Engineer: The target is a DUF2141 domain-containing protein from Bacteroidota, possibly one domain of it. Its site combines hydrophobic strand residues with loops rich in lysine and methionine.

Target sequence: MKNNHLIRIALLIFTCGIFANTHAQNTQVHITAIRSDKGKIILKIFKDQATFEKEQAFKTQSFDKKTLKNGELNVSIDLSPGTYGITLLDDENNDGKLEKSFVGMPKEGFGFSNFFLQKMKKPTFDEFKTQIKKDENKVQIKVKYM

Starting minibinder, 72 residues: MEELMKKIAKEIDRFFEEHDNPNEKEMEALAKELLKIIKEDLGGDEEKVEEVYEFAKKMAYYQQILNHLKAN

The two are predicted to dock like this:
Amino acid sequence: MKNNHLIRIALLIFTCGIFANTHAQNTQVHITAIRSDKGKIILKIFKDQATFEKEQAFKTQSFDKKTLKNGELNVSIDLSPGTYGITLLDDENNDGKLEKSFVGMPKEGFGFSNFFLQKMKKPTFDEFKTQIKKDENKVQIKVKYM
Amino acid sequence: MEELMKKIAKEIDRFFEEHDNPNEKEMEALAKELLKIIKEDLGGDEEKVEEVYEFAKKMAYYQQILNHLKAN
């Protein structure tokens, strides 16, 4: 047996160990009440009230709906430990623009981390902020339509 | 009713064309204008006016939320 085989085996074990010990995404976002498989889900992440008020997201991520089942979708994001607020837009026409009905009513849905809007009024950051730990975070977002 | 809903939607669109990130005072001013439009159309039918007004307010705040979430 050649020394090259031992080196190759060690490199494979090393790379497998690296991948096995790496958590690519530490936050699972469980999204419910999505009404259709059209378009994309857009998540925006904010770190405080001031940036939320200024509409200045810390991070924006888009997800397709290929795994949508029974109005539910699970997506993963990676966030360092801290306080965050996550907003969701259900962008059904996939162009990032608002779509309106034939009488001009908006059609997109929205949601907020661990908070379901009871009154039709923009929430404060404190209402939907959540704590993110190093590992194994779970966040719930229920989509609201008009 | 359909024509009234179109007038309401048109006024909401015009408001957000003129106001980028409106505050609560500006949203209250929109609500007052919507009530005026509704009263002029429905007259003295106070129960129907209230019903349509509550719906129109929901439309306005829904639009505000969507605009906020789509901003960069």
């Amino acid at each position: 047996m050649k020394n090259n085989h031992l080196i190759r085996i060690a490199l494979l074990i090393f790379t497998c160990g690296i991948f096995a010990n790496t958590h690519a995404q530490n936050t699972q976002v469980h999204i419910t009440a999505i009404r259709s498989d059209k378009g994309k889900i857009i998540l925006k992440i904010f770190k405080d009230q001031a940036t939320f008020e200024k509409e200045q997201a810390f991070k924006t991520q888009s997800f397709d709906k290929k795994t949508l089942k029974n109005g539910e979708l699970n997506v993963s994001i990676d966030l360092s430990p801290g306080t965050y607020g996550i907003t969701l837009l259900d962008d059904e026409n996939n162009d990032g623009k608002l779509e309106k009905s034939f009488v001009g009513m908006p059609k997109e849905g929205f949601g907020f981390s661990n908070f379901f809007l009871q009154k039709m009024k923009k929430p404060t950051f404190d209402e939907f902020k959540t704590q993110i730990k190093k590992d194994e975070n779970k966040v719930q977002i229920k989509v609201k339509y008009m | 009713m359909e024509e009234l809903m179109k007038k309401i939607a048109k006024e909401i669109d015009r408001f957000f064309e003129e106001h980028d990130n409106p505050n609560e005072k500006e949203m209250e001013a929109l609500a007052k204008e919507l009530l005026k439009i509704i009263k002029e159309d429905l007259g003295g039918d106070e129960e129907k006016v209230e019903e349509v007004y509550e719906f129109a307010k929901k439309m306005a705040y829904y639009q505000q939320i969507l605009n906020h979430l789509k901003a960069n």

Analyst: The structures are models, and every effect on binding is an estimate that no experiment has tested. The binder engages mainly through helix 3, with helix 1 beside the target loop around K100. Names like K100 always mean target residues here, while binder residues go by position. Each variant is made from the incumbent, the best design so far.

Engineer: What about F to Y at position 55 and Y to M at position 62, in helix 3? The phenylalanine touches M105 and M146. The tyrosine meets P106, F110, M120 and Y145, and hydrogen-bonds to the E108 and M146 backbones.

Analyst: Predicted binding is weaker. Position 55 keeps its partners, while methionine loses Y145 and the hydrogen bonds, though either mutation could be responsible.

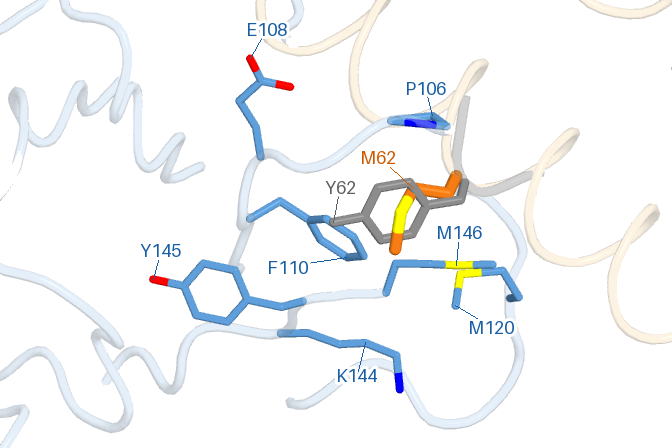
Y to M at position 62, old side chain gray and new orange, with target P106, F110 and M146 in blue. The close-ups each come from a single predicted structure, whose polar contacts are dashed; the text goes by what most predictions agree on, which may be fewer bonds.

Engineer: And replacing that same tyrosine alone, Y to A at position 62?

Analyst: Predicted binding is improved, making this the incumbent. Alanine keeps only M120 and M146, so the hydrogen bonds appear dispensable. A small side chain may let the helix settle more comfortably.

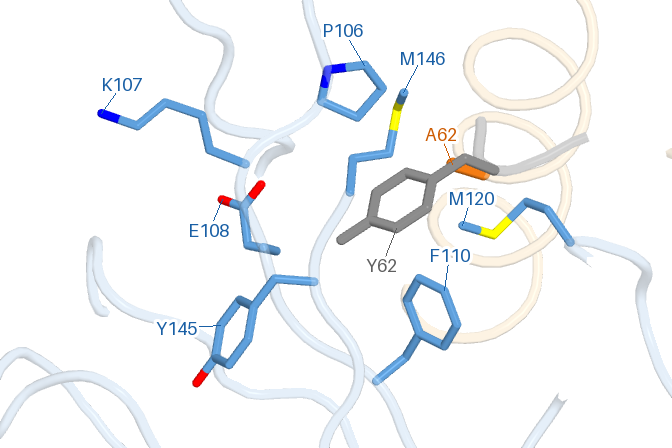
Y to A at position 62, near target P106, M120 and M146.

Engineer: Next come M to N at position 59, H to W at position 68 and A to E at position 71. Methionine touches M146, histidine meets F52, E55 and K122, and alanine, just past helix 3, contacts K44 and E55.

Analyst: This variant is far less likely to bind, by the model, and has no reliable placement. Tryptophan may be too bulky, or glutamate may repel E55, but the causes are inseparable.

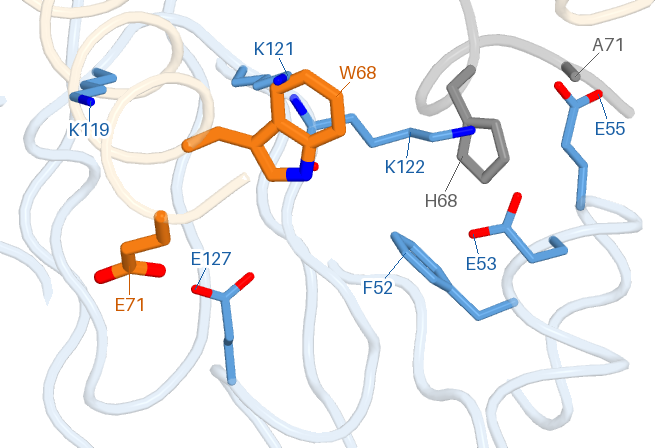
H to W at position 68 and A to E at position 71, overlaid on the earlier pose near target F52, E55 and K122.

Engineer: What of I to F at position 65, where helix 3 rests against F110, K121 and K122?

Analyst: Predicted binding is greatly reduced, and the bound arrangement becomes uncertain. The space probably fits a branched aliphatic side chain but not a rigid ring.

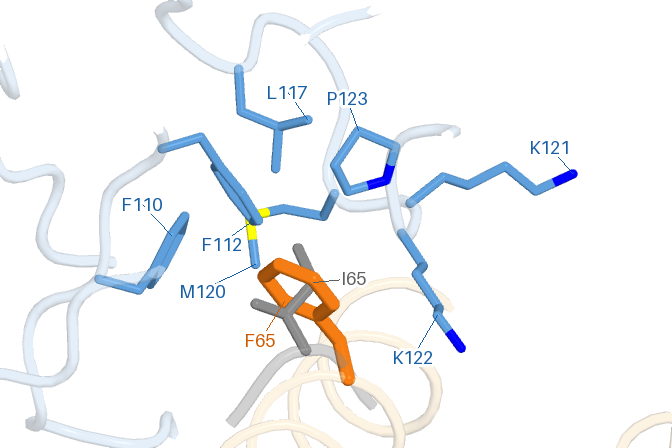
I to F at position 65, among target F110, K121 and K122.

Engineer: How about E to A at position 2 with Q to D at position 63? The helix 1 glutamate touches F102, while glutamine meets P106 and hydrogen-bonds to K100.

Analyst: Predicted binding is essentially unchanged, so the incumbent stays. Alanine has no lasting contact, and aspartate forms a salt bridge with K107, perhaps offsetting the losses.

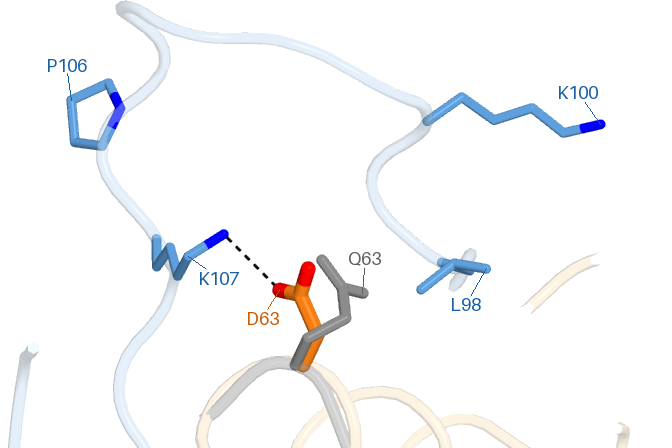
Q to D at position 63, near target K100 and K107.

Engineer: Consider L to I at position 66 and K to M at position 70, late in helix 3. Leucine contacts L98, P106, E108 and F110. Lysine lies against L89 and L98 and pairs with E108.

Analyst: This is a better predicted binder, and both mutations carry forward. Isoleucine keeps all but P106, while methionine spans L89, G96, K97, L98 and E108. That leucine-lined patch may prefer a nonpolar side chain to a salt bridge, though neither mutation is isolated.

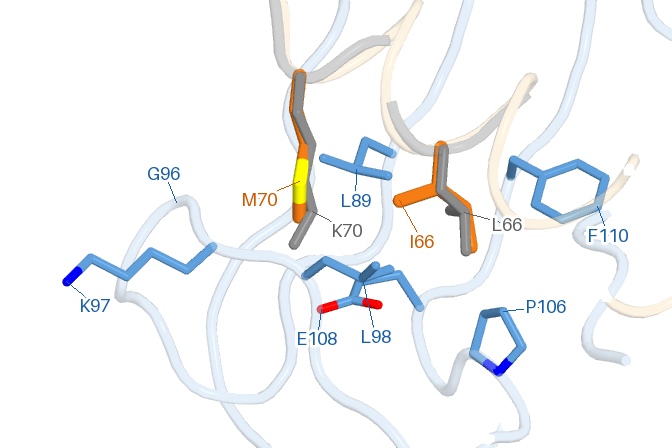
L to I at position 66 and K to M at position 70, near target L89, L98 and E108.

Engineer: And E to I at position 2, where glutamate now has no consistent partner?

Analyst: Predicted binding is about the same. Isoleucine finds no partner either, which probably explains it.

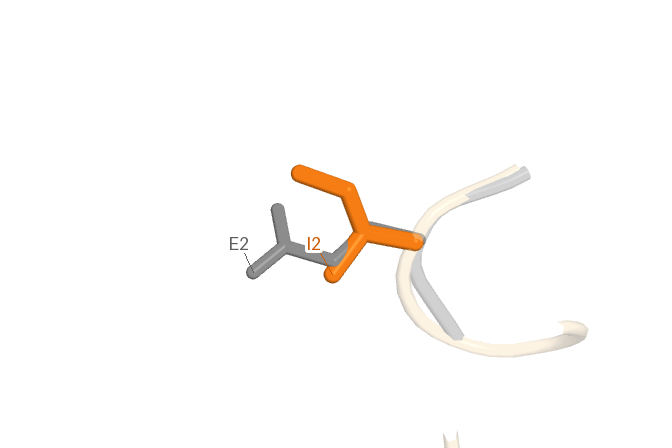
E to I at position 2, with no target residue near enough to draw.

Engineer: Then take Y to M at position 61 and M to Q at position 70. Tyrosine touches M120, and the existing methionine covers the L89 and L98 patch.

Analyst: Predicted binding is reduced. Position 61 adds K121, while glutamine hydrogen-bonds to the K97 backbone but loses G96 and E108. Placing a polar amide against leucines is a plausible cost.

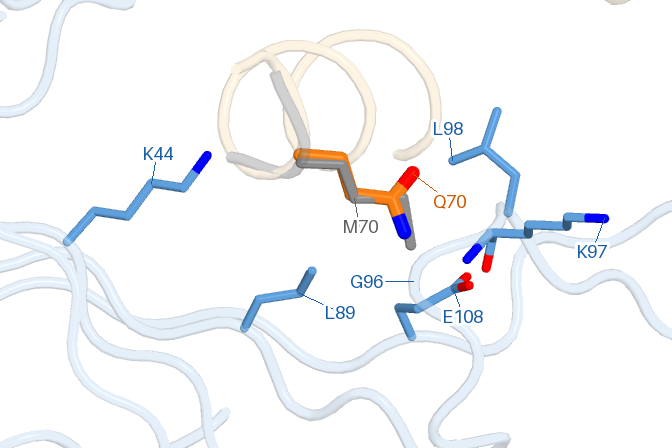
M to Q at position 70, near target L89, K97 and L98.

Engineer: What about A to S at position 9, D to H at position 20 and K to D at position 58? Alanine in helix 1 grazes V103 and G104, the loop aspartate sits near E55, and lysine touches M120.

Analyst: Predicted binding is stronger, and this becomes the incumbent. Serine hydrogen-bonds to K100, histidine removes a like-charge pairing with E55, and position 58 still touches M120. Both the new bond and the relieved repulsion could help.

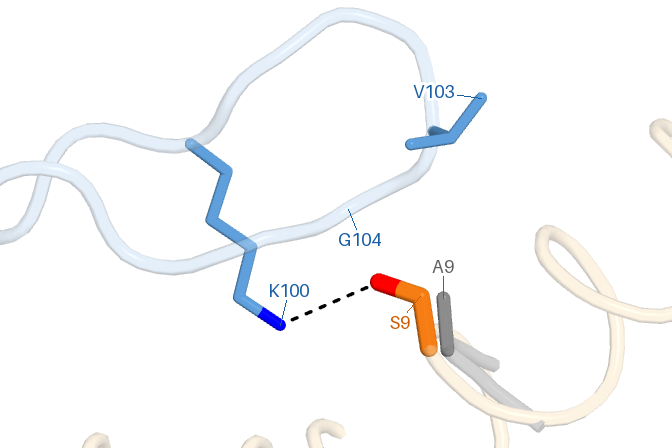
A to S at position 9, near target K100, V103 and G104.

Engineer: Now E to W at position 2 and A to M at position 62? Here glutamate touches F102, and alanine meets P106, M120 and M146.

Analyst: That gives a much poorer predicted binder. Tryptophan adds V103 and methionine adds F110, but the serine bond to K100 disappears and position 65 loses F112. Bulk at position 62 may displace the helix, consistent with the earlier variants, although tryptophan could contribute.

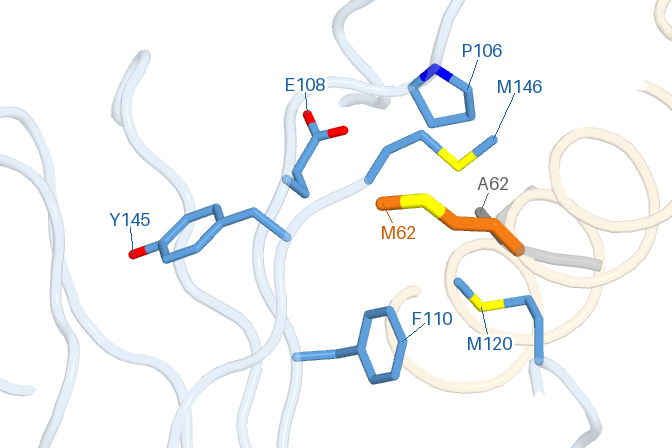
A to M at position 62, among target P106, F110 and M120.

Engineer: What happens with S to F at position 9, replacing the hydrogen-bond partner of K100?

Analyst: The variant is less likely to bind, by the model. Phenylalanine leans on V103 and G104, which apparently does not repay the lost polar contact.

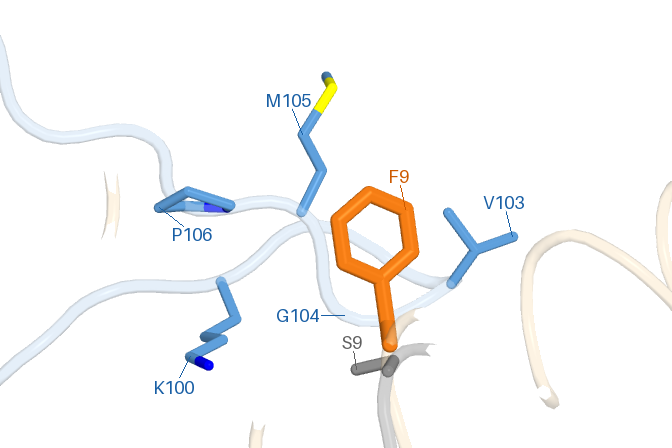
S to F at position 9, beside target K100, V103 and G104.

Engineer: Next are E to D at position 24, F to L at position 55 and Q to Y at position 63. The helix 2 glutamate pairs with K121, phenylalanine touches M105 and M146, and glutamine meets L98 and K100.

Analyst: Predicted binding hardly moves, and none is kept. The salt bridge goes, leucine retains only M105, and tyrosine only L98. The contacts don't explain this tolerance.

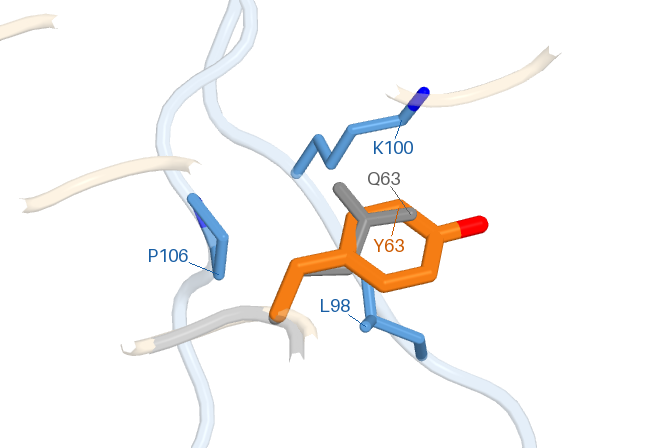
Q to Y at position 63, near target L98 and K100.

Engineer: And H to R at position 20, M to Y at position 59 and M to L at position 70? Histidine brushes E55, position 59 touches G104, P106 and M146, and position 70 covers the leucine patch.

Analyst: Predicted binding is far weaker. Arginine has no stable partner, leucine loses E108, and tyrosine leaves M146 for M105 and a G104 backbone hydrogen bond. The serine bond to K100 also goes, so the ring may be disturbing the fit along that loop.

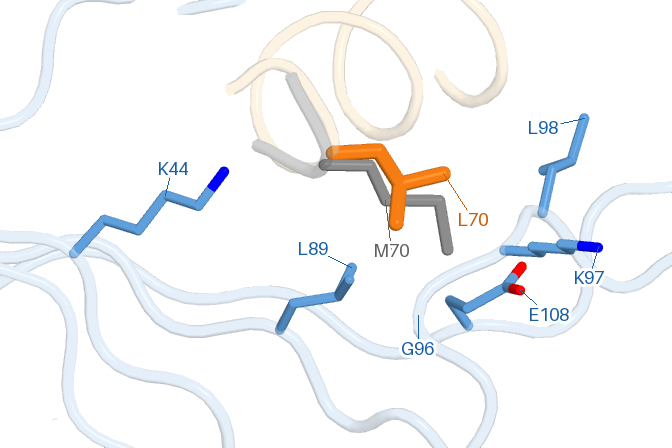
M to L at position 70, near target L89, L98 and E108.

Engineer: What about M to W at position 59, at that same loop, with I to R at position 65, which contacts F110, F112, K121 and K122?

Analyst: Predicted binding is sharply reduced, with no dependable docking. Tryptophan may crowd the loop, and arginine brings positive charge among phenylalanines and lysines. Either could suffice.

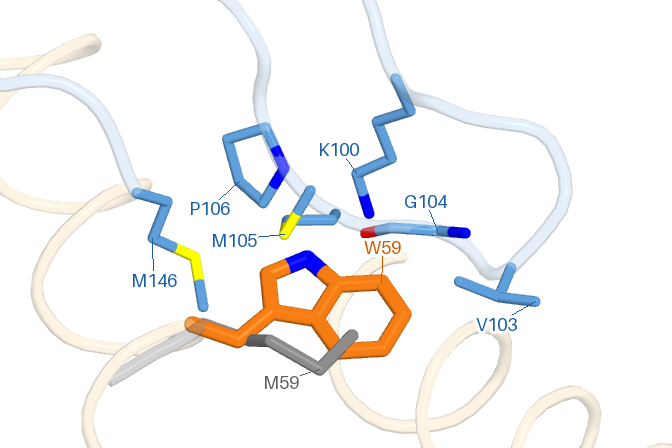
M to W at position 59, overlaid on the earlier pose near target G104, P106 and M146.

Engineer: Consider I to Q at position 66 and H to S at position 68. Isoleucine touches L98, E108 and F110. Histidine meets E53 and K122 and hydrogen-bonds to E55 and the F52 backbone.

Analyst: This is a poorer predicted binder. Glutamine keeps those neighbors and adds an E108 backbone bond, but serine merely touches E55. Losing the histidine network is a likely cause, though glutamine's polarity may also matter.

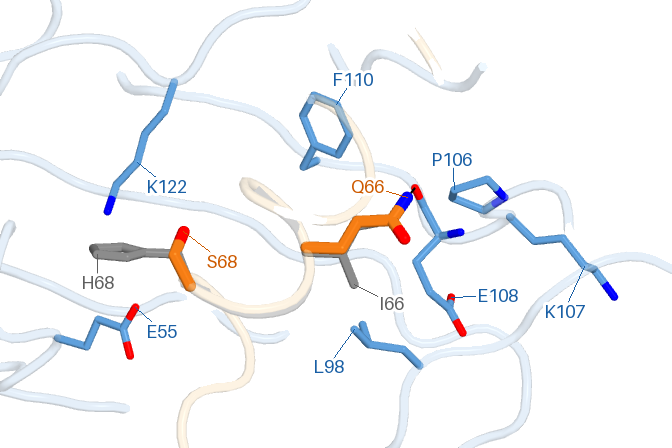
I to Q at position 66 and H to S at position 68, near target E55, L98 and E108.

Engineer: How does M to L at position 70 fare alone, on the L89 and L98 patch?

Analyst: Predicted binding is effectively unchanged, and methionine stays. Leucine keeps every partner except E108, so hydrophobic character seems sufficient. That points to positions 20 or 59 for the earlier variant's large drop.

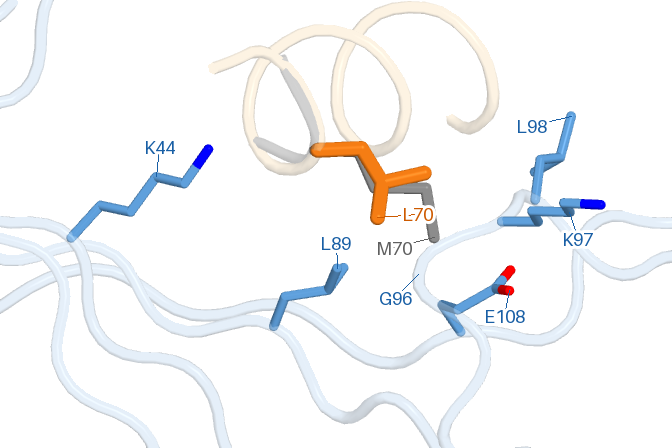
M to L at position 70, beside target L89, G96 and L98.

Engineer: And S to D at position 9 with D to Y at position 13? Both helix 1 residues engage K100, by hydrogen bond and salt bridge respectively.

Analyst: By the model, it is less likely to bind. The new aspartate only skims V103, tyrosine rests against K100, and position 63 loses its K100 bond too. Stripping that lysine of polar partners probably hurts.

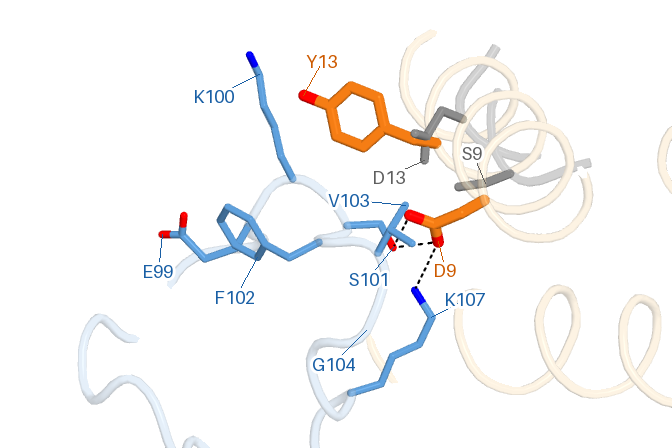
S to D at position 9 and D to Y at position 13, near target K100 and V103.

Engineer: What of Y to N at position 61, where the ring lies against M120?

Analyst: Predicted binding holds level. Asparagine still touches M120 and hydrogen-bonds to its backbone, suggesting the ring is optional.

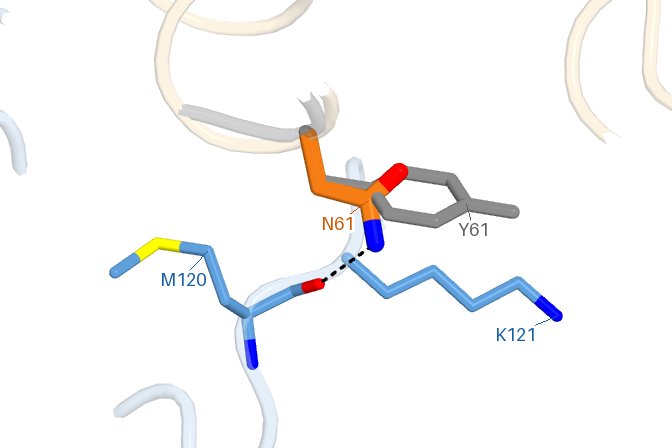
Y to N at position 61, beside target M120 and K121.

Engineer: And M to L at position 5, in helix 1, where methionine scarcely reaches V103?

Analyst: There is no real change in predicted binding. Leucine makes fuller contact with V103, but this spot may be too peripheral to matter.

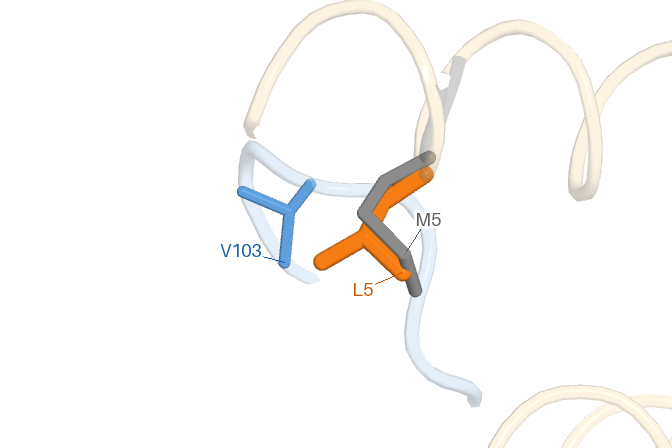
M to L at position 5, beside target V103.

Engineer: Which design comes out best overall?

Analyst: The incumbent, a far better predicted binder than the start. It carries serine at position 9, histidine at 20, aspartate at 58, alanine at 62, isoleucine at 66 and methionine at 70.

Final sequence: MEELMKKISKEIDRFFEEHHNPNEKEMEALAKELLKIIKEDLGGDEEKVEEVYEFAKDMAYAQQIINHLMAN

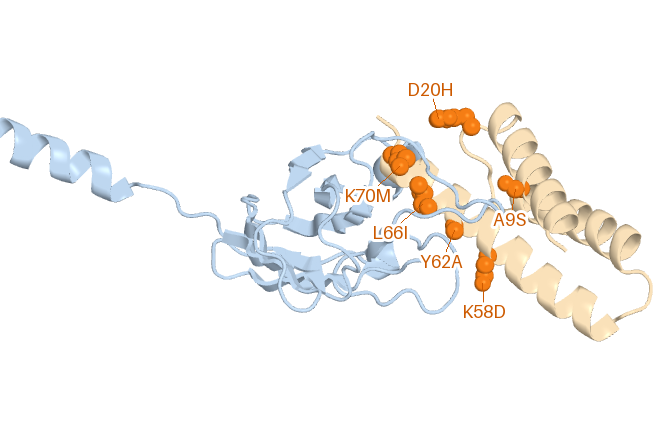
The final complex, target pale blue and binder pale orange, with side chains that differ from the start as orange spheres.

Engineer: So what does this target want from a binder?

Analyst: The predictions favor a closely fitted, mostly nonpolar face on helix 3. That means a small residue at position 62, isoleucine at 65 against F110 and F112, and methionine or leucine at 70 against L89 and L98. Combined mutations suggest, less firmly, keeping methionine at 59, an aliphatic residue at 66 and histidine at 68. On helix 1, serine at 9 and aspartate at 13 give K100 polar partners, while positions 2, 5, 61 and 63 tolerate some variety.

The predictions disfavor rings at positions 9 and 65 and bulk at 62, and possibly aromatics at 59, polar residues at 70 and acids near E55. They reward fit more than added contact.